# Refining a minibinder against a clostridial transposon-transfer assisting protein

The target is a transposon-transfer assisting protein from Clostridia, or possibly one domain of it. Its site is a mostly helical surface, with a hydrophobic patch bordered by charged residues.

Target sequence: MKVIPFEQDEYIVMAMFEAENRQATMQQIEEILPFIQDDTELVRIVTGTIEKMKRMPDAQFAQLDLEPYRKEDGDE

Starting minibinder, 73 residues: PSPEERFERELRRFLESPEFRRFAELVRAAVEAGDIAGAVRVFREFSAIRPQFQFVFPRVMLREVRAHRRRQQ

A model of the two together, with the target as the first chain:
């Protein structure tokens, strides 16, 4: 099993736009790109997040450690 | 004025609004407390009500995190 390293800022991006699954989350993230083009550091973070998400399976994305942002596993 | 110039003017006016200031205050407080989940919740709640918010909020959050990280040096 390969681990794809996300930077801290990339985890935050994924948590901000977290949706039902990997594909839906990626789509929401991609929609912000036109509005951040003037900040190259933000563009790099966002595109890096998308590229890494594209390389991982849906199941691996579901297993990502978003614990700082989604710790509550008491949903019943 | 071009559509791009009009959008930039609208964006600047929004960034000075009380609504955006409220959002920025909540995010900053959450980030300073280490409550990133709280900051994400604020972002998602505002974005659900005002679609304009989802286009500017990533900048605010990521800049706050970057500023917080620099203060740790």
């Amino acid at each position: 099993m390969k681990v794809i390293p996300f930077e801290q800022d990339e985890y935050i991006v994924m948590a901000m736009f977290e949706a039902e699954n990997r594909q839906a989350t990626m789509q929401q993230i991609e929609e912000i790109l036109p509005f951040i083009q003037d900040d190259t550091e933000l563009v790099r973070i966002v595109t890096g997040t998308i590229e890494k998400m594209k390389r991982m399976p849906d199941a691996q994305f579901a297993q990502l450690d978003l614990e700082p942002y989604r710790k509550e596993d008491g949903d019943e | 004025p071009s559509p791009e110039e009009r959008f930039e003017r609208e964006l600047r006016r929004f960034l000075e609004s009380p609504e955006f200031r409220r959002f920025a205050e909540l995010v900053r407080a959450a980030v300073e407390a280490g409550d990133i989940a709280g900051a994400v919740r604020v972002f998602r709640e505002f974005s659900a009500i005002r679609p304009q918010f989802q286009f500017v909020f990533p900048r605010v959050m990521l800049r706050e995190v970057r500023a917080h990280r620099r203060r740790q040096q």

Every effect on binding described here, like every structure, comes from computation rather than experiment. Each trial makes one replacement in the working design, the best binder so far, and is judged against it.

## Trial 1: R44H

Binder R44, in helix 3, hydrogen-bonds to the backbone of target M16 and E18. Histidine here is predicted to be harmless but no better, so arginine stays. H44 bonds to the backbone of target A15 and M16 and rests against M16, which probably makes up for the lost bond.

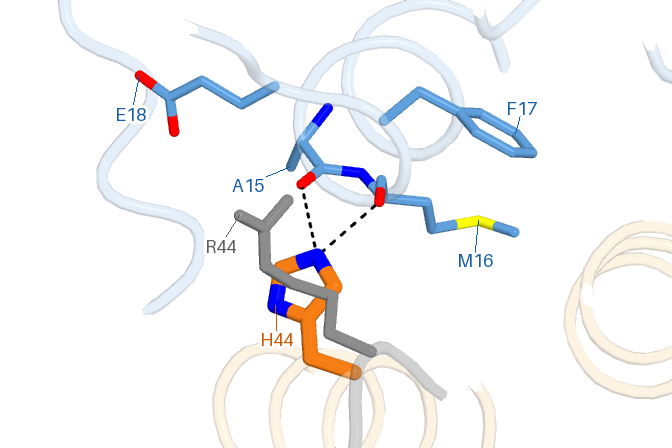
R44H, with the old side chain gray, the new one orange, and target A15, M16, F17 and E18 blue. Dashes in these pictures mark polar contacts in a single prediction; the description keeps to bonds found in a majority of the models.

## Trial 2: P58V

In helix 4, binder P58 lies against target M16, F17 and I32. With valine, the design is far more likely to bind, by the model, and P58V is kept. V58 touches the same residues, while binder Q54 gains contact with target F17. Valine restores the backbone NH that proline lacks, so a better-seated helix may explain the gain.

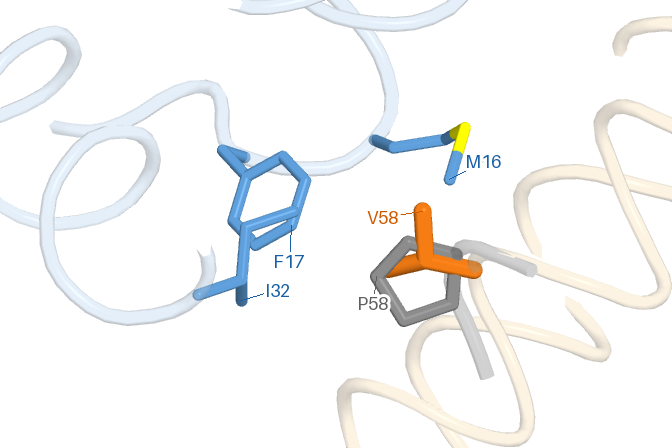
P58V beside target M16, F17 and I32.

## Trial 3: R41Q

Binder R41, in helix 3, only grazes target K71. Glutamine is predicted to be helpful and joins the working design. Q41 settles against K71, which also forms a salt bridge with binder D35. Removing a positive charge probably lets the lysine approach.

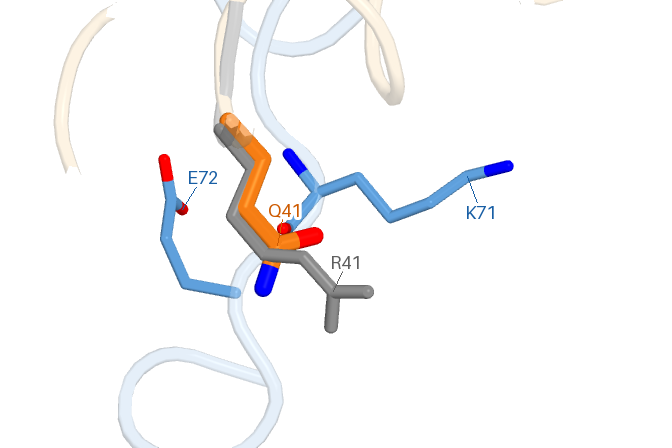
R41Q with target K71 and E72.

## Trial 4: A37I

The small binder residue A37, in helix 3, nestles against target Y69, R70 and K71. Isoleucine is predicted to be damaging and is set aside. I37 touches only Y69, and salt bridges from binder D35 to target K71 and binder R66 to target D9 disappear. The added bulk seems to push the target's loop away.

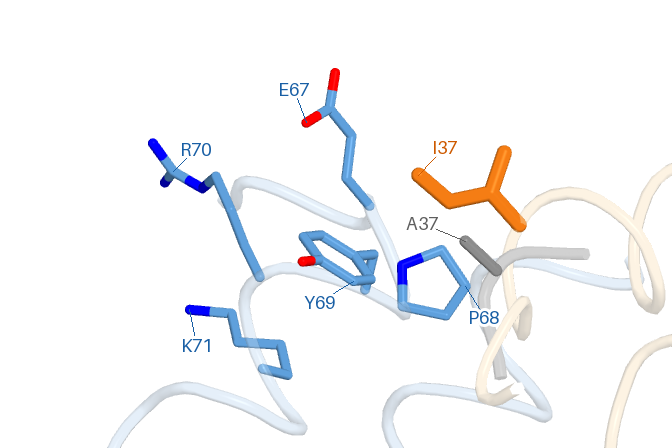
A37I alongside target E67, P68, Y69, R70 and K71.

## Trial 5: M61V

Binder M61 meets target M16 from helix 4. By the model, the valine variant is more likely to bind, and it becomes the working design. V61 still touches M16. Binder F7, F55 and L62 gain contact with target F35, I36 and D9, respectively, although L62 leaves target V13 and L42, and binder R59 loses its hydrogen bond to the backbone of target F35. A shorter side chain may let the surfaces settle into a better fit.

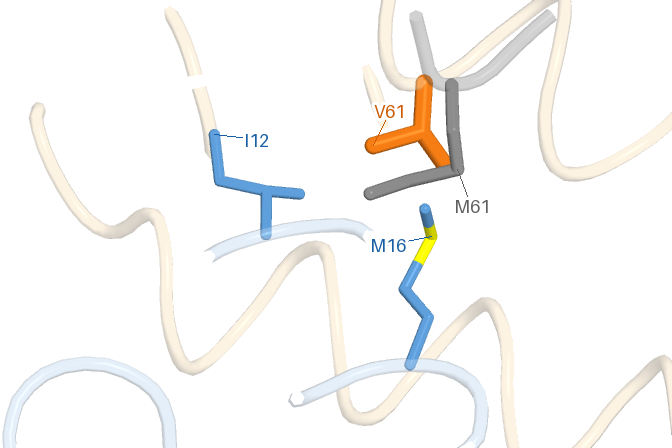
M61V near target I12 and M16.

## Trial 6: R66K

Binder R66, in helix 4, forms salt bridges with target D9 and E41, but also lies near the target's positively charged R44. Lysine is predicted to be tolerated, without benefit, and is not adopted. K66 pairs only with E41. Losing the D9 bridge may be offset by less repulsion from target R44.

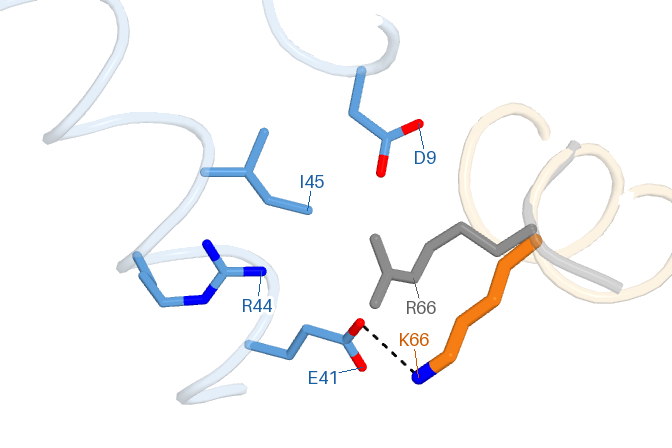
R66K with target D9, E41, R44 and I45.

## Trial 7: V58I

Binder V58 now touches target M16 and F17. Isoleucine leaves the design about as likely to bind, by the model, so valine remains. I58 additionally reaches target V13, I32 and L42. The wider contact brings no clear benefit, consistent with the earlier gain coming mainly from removing proline.

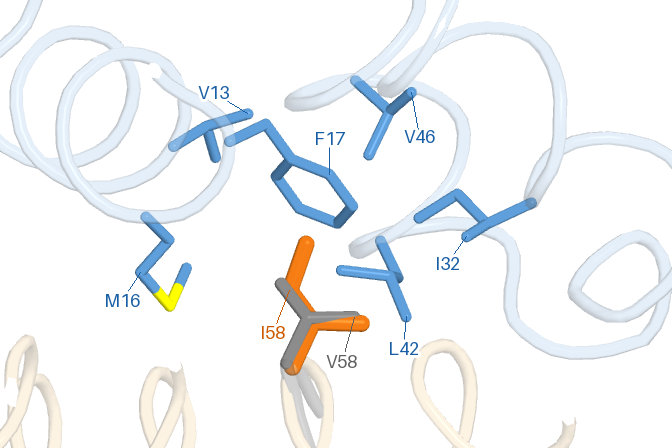
V58I among target V13, M16, F17, I32, L42 and V46.

## Trial 8: R69K

Near the end of helix 4, binder R69 hydrogen-bonds to target Q8 and forms a salt bridge with target D9. The lysine replacement is predicted to be harmful and is dropped. K69 keeps the Q8 bond but loses D9, suggesting that arginine's longer, forked side chain is better able to span both.

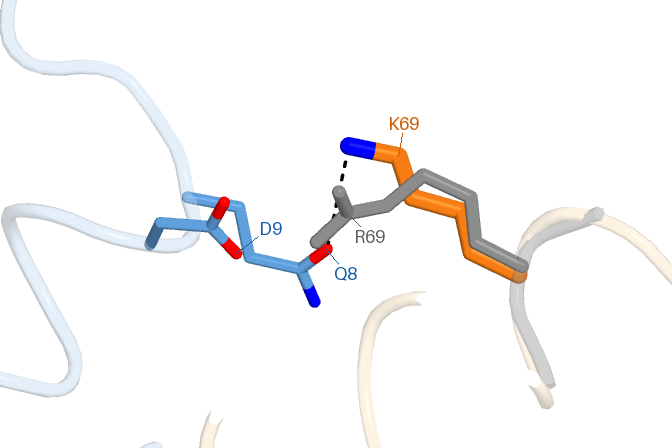
R69K facing target Q8 and D9.

## Trial 9: V61F

Phenylalanine replaces binder V61, which rests on target M16. The model makes this variant far less likely to bind, so valine stays. F61 touches target I12 and M16, and binder L62 regains target L42. However, binder F7 and F55 lose target F35 and I36, respectively, and binder R59 loses its salt bridge to target D39. The ring probably acts as a wedge where a compact residue fits better.

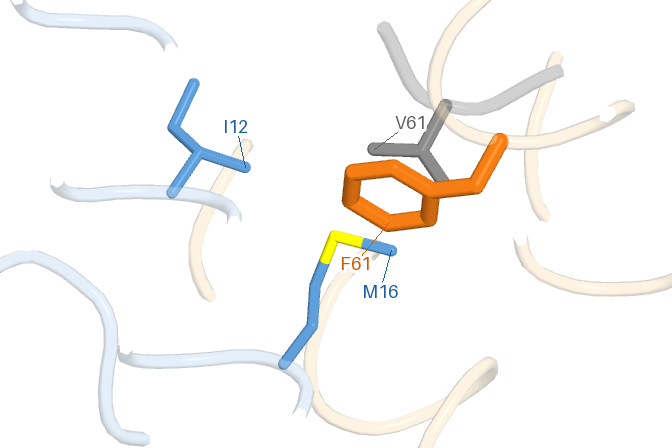
V61F next to target I12 and M16.

## Trial 10: V40I

Binder V40, in helix 3, sits on target A15 and M16. Isoleucine is predicted to be harmless, with no clear advantage, and the working design is unchanged. I40 keeps these contacts and adds target I12 and Y69, so there appears to be room for an extra carbon.

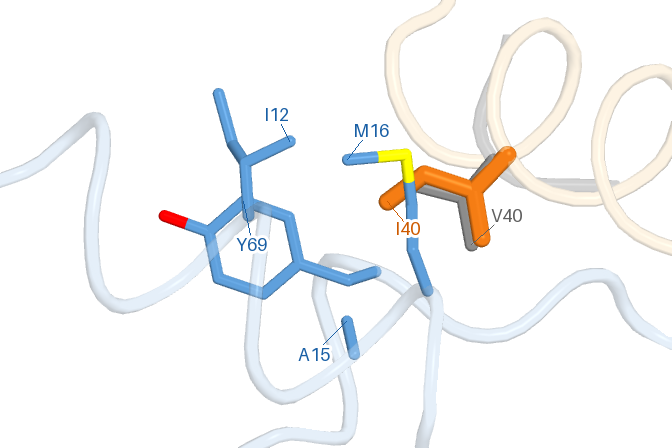
V40I with target I12, A15, M16 and Y69.

## Trial 11: R69G

Glycine removes the side chain that links binder R69 to target Q8 and D9. This is predicted to be damaging, and arginine is retained. G69 makes no lasting target contact. Binder L62 gains target V13, but binder Q54 leaves target F17 and binder R59 loses its bridge to target D38. As with lysine, losing the D9 salt bridge is a likely cause, and glycine may also loosen the helix.

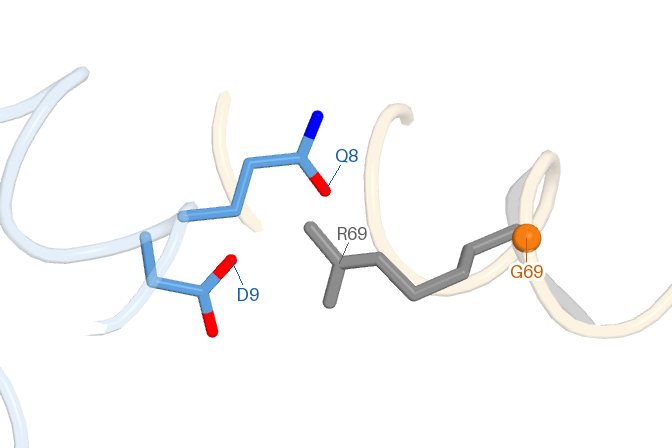
R69G near target Q8 and D9.

## Trial 12: V65I

In helix 4, binder V65 leans on target I12. The isoleucine variant is about equally likely to bind, by the model, and is not carried forward. I65 still meets I12, and binder R66 picks up target I45. Either branched side chain seems to cover this spot adequately.

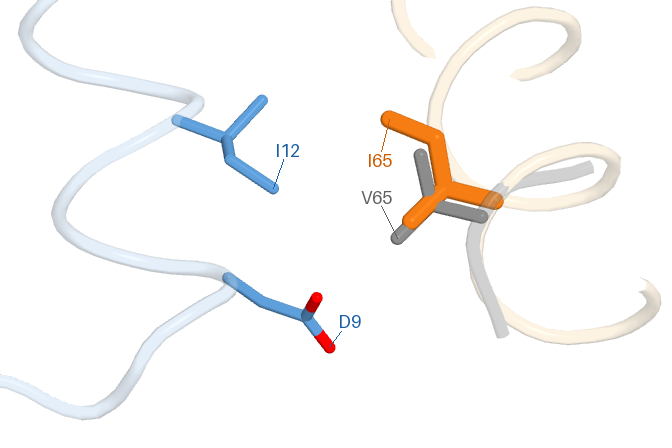
V65I beside target D9 and I12.

## Trial 13: R44P

In the working design, binder R44 hydrogen-bonds to the backbone of target A15, M16 and E18. Proline is predicted to be harmful and is rejected. P44 has no persistent contact with the target. Unlike arginine and histidine, it cannot donate a hydrogen bond, which probably explains the loss, perhaps together with strain in helix 3.

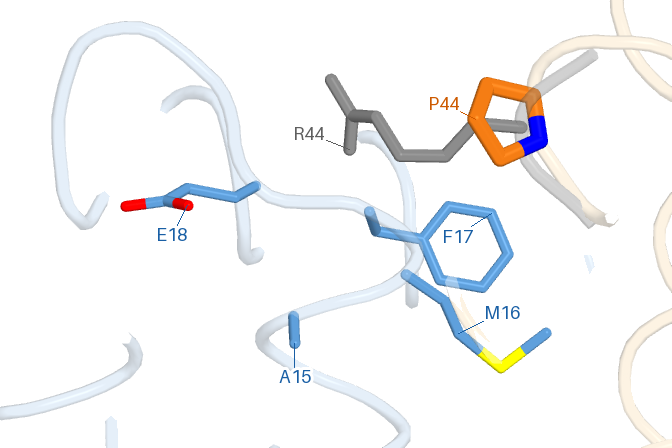
R44P with target A15, M16, F17 and E18.

## Trial 14: F43L

The ring of binder F43, in helix 3, lies against target M16 and F17. Leucine is predicted to be tolerated but no improvement, so phenylalanine stays. L43 touches only M16, and contact with target I45 passes from binder L62 to binder R66. Hydrophobic cover of M16 may matter more here than an aromatic ring.

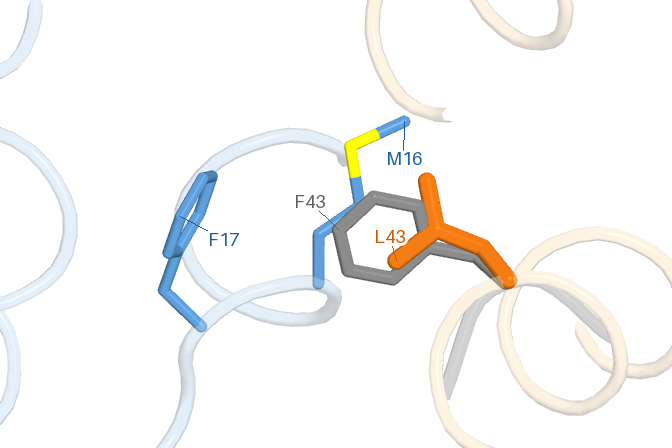
F43L against target M16 and F17.

## Trial 15: V40W

Tryptophan takes the place of binder V40, over target A15 and M16. The replacement is predicted to be severely damaging and is discarded. The model cannot place this binder reliably, so its contacts offer no explanation. Plausibly, the rings are too large for a space that accepts valine or isoleucine.

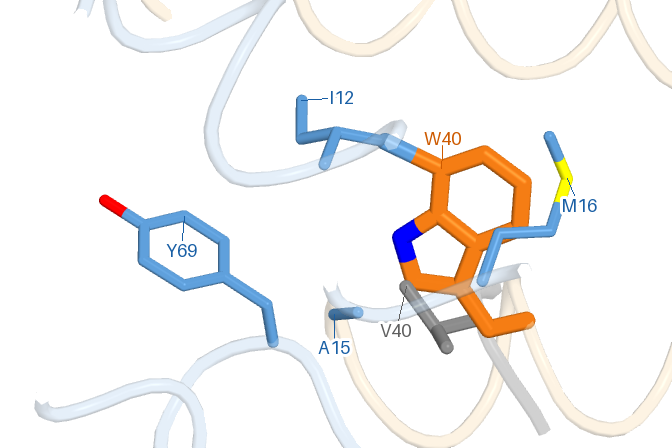
V40W with target I12, A15, M16 and Y69.

## Trial 16: V40M

Binder V40, still in contact with target A15 and M16, becomes methionine. By the model, the design is less likely to bind, and valine is kept. M40 reaches the same target residues as isoleucine did, but binder D35, I36 and A37 lose their links to target K71, I12 and Y69, respectively. The longer side chain may lift these neighbors off the target.

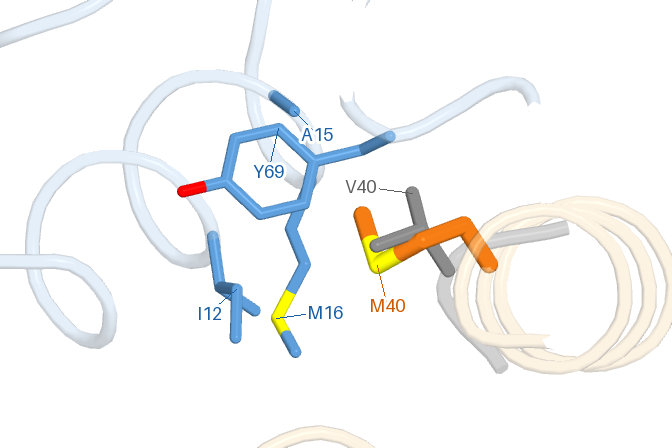
V40M among target I12, A15, M16 and Y69.

## The best design

The best design carries R41Q, P58V and M61V. By the model, it is far more likely to bind than the starting design, and its interface is predicted with confidence.

Final sequence: PSPEERFERELRRFLESPEFRRFAELVRAAVEAGDIAGAVQVFREFSAIRPQFQFVFVRVVLREVRAHRRRQQ

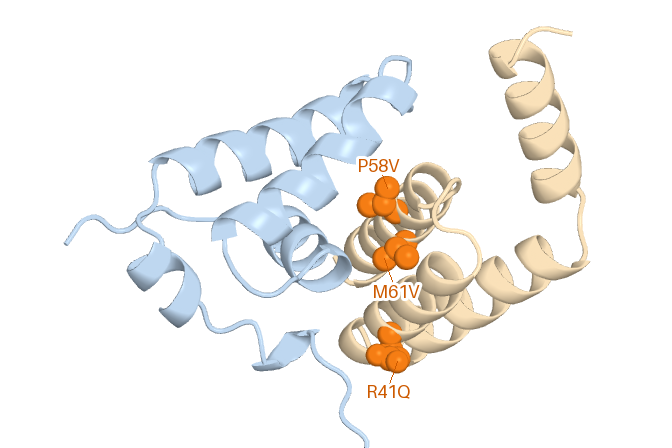
The final complex, with the target pale blue, the binder pale orange, and side chains that differ from the start as orange spheres.

## What this target wants from a binder

The predictions favor compact hydrophobic side chains on binder helices 3 and 4, covering target I12, A15, M16 and F17. Valine or isoleucine suits binder positions 40, 58 and 65, valine suits 61, and phenylalanine or leucine suits 43. Binder I36, F55 and L62 extend this surface, though no trial varies them.

At the rim, the model prefers a hydrogen-bond donor at binder position 44 for the target backbone, arginine at 69 for target Q8 and D9, and arginine or lysine at 66 for target E41. Near target K71, it favors alanine at binder position 37 and neutral glutamine at 41, apparently leaving binder D35 free to form its salt bridge.

The predictions argue against proline at binder positions 44 and 58, lysine or glycine at 69, and oversized side chains at 37, 40 and 61, especially aromatic rings at 40 or 61.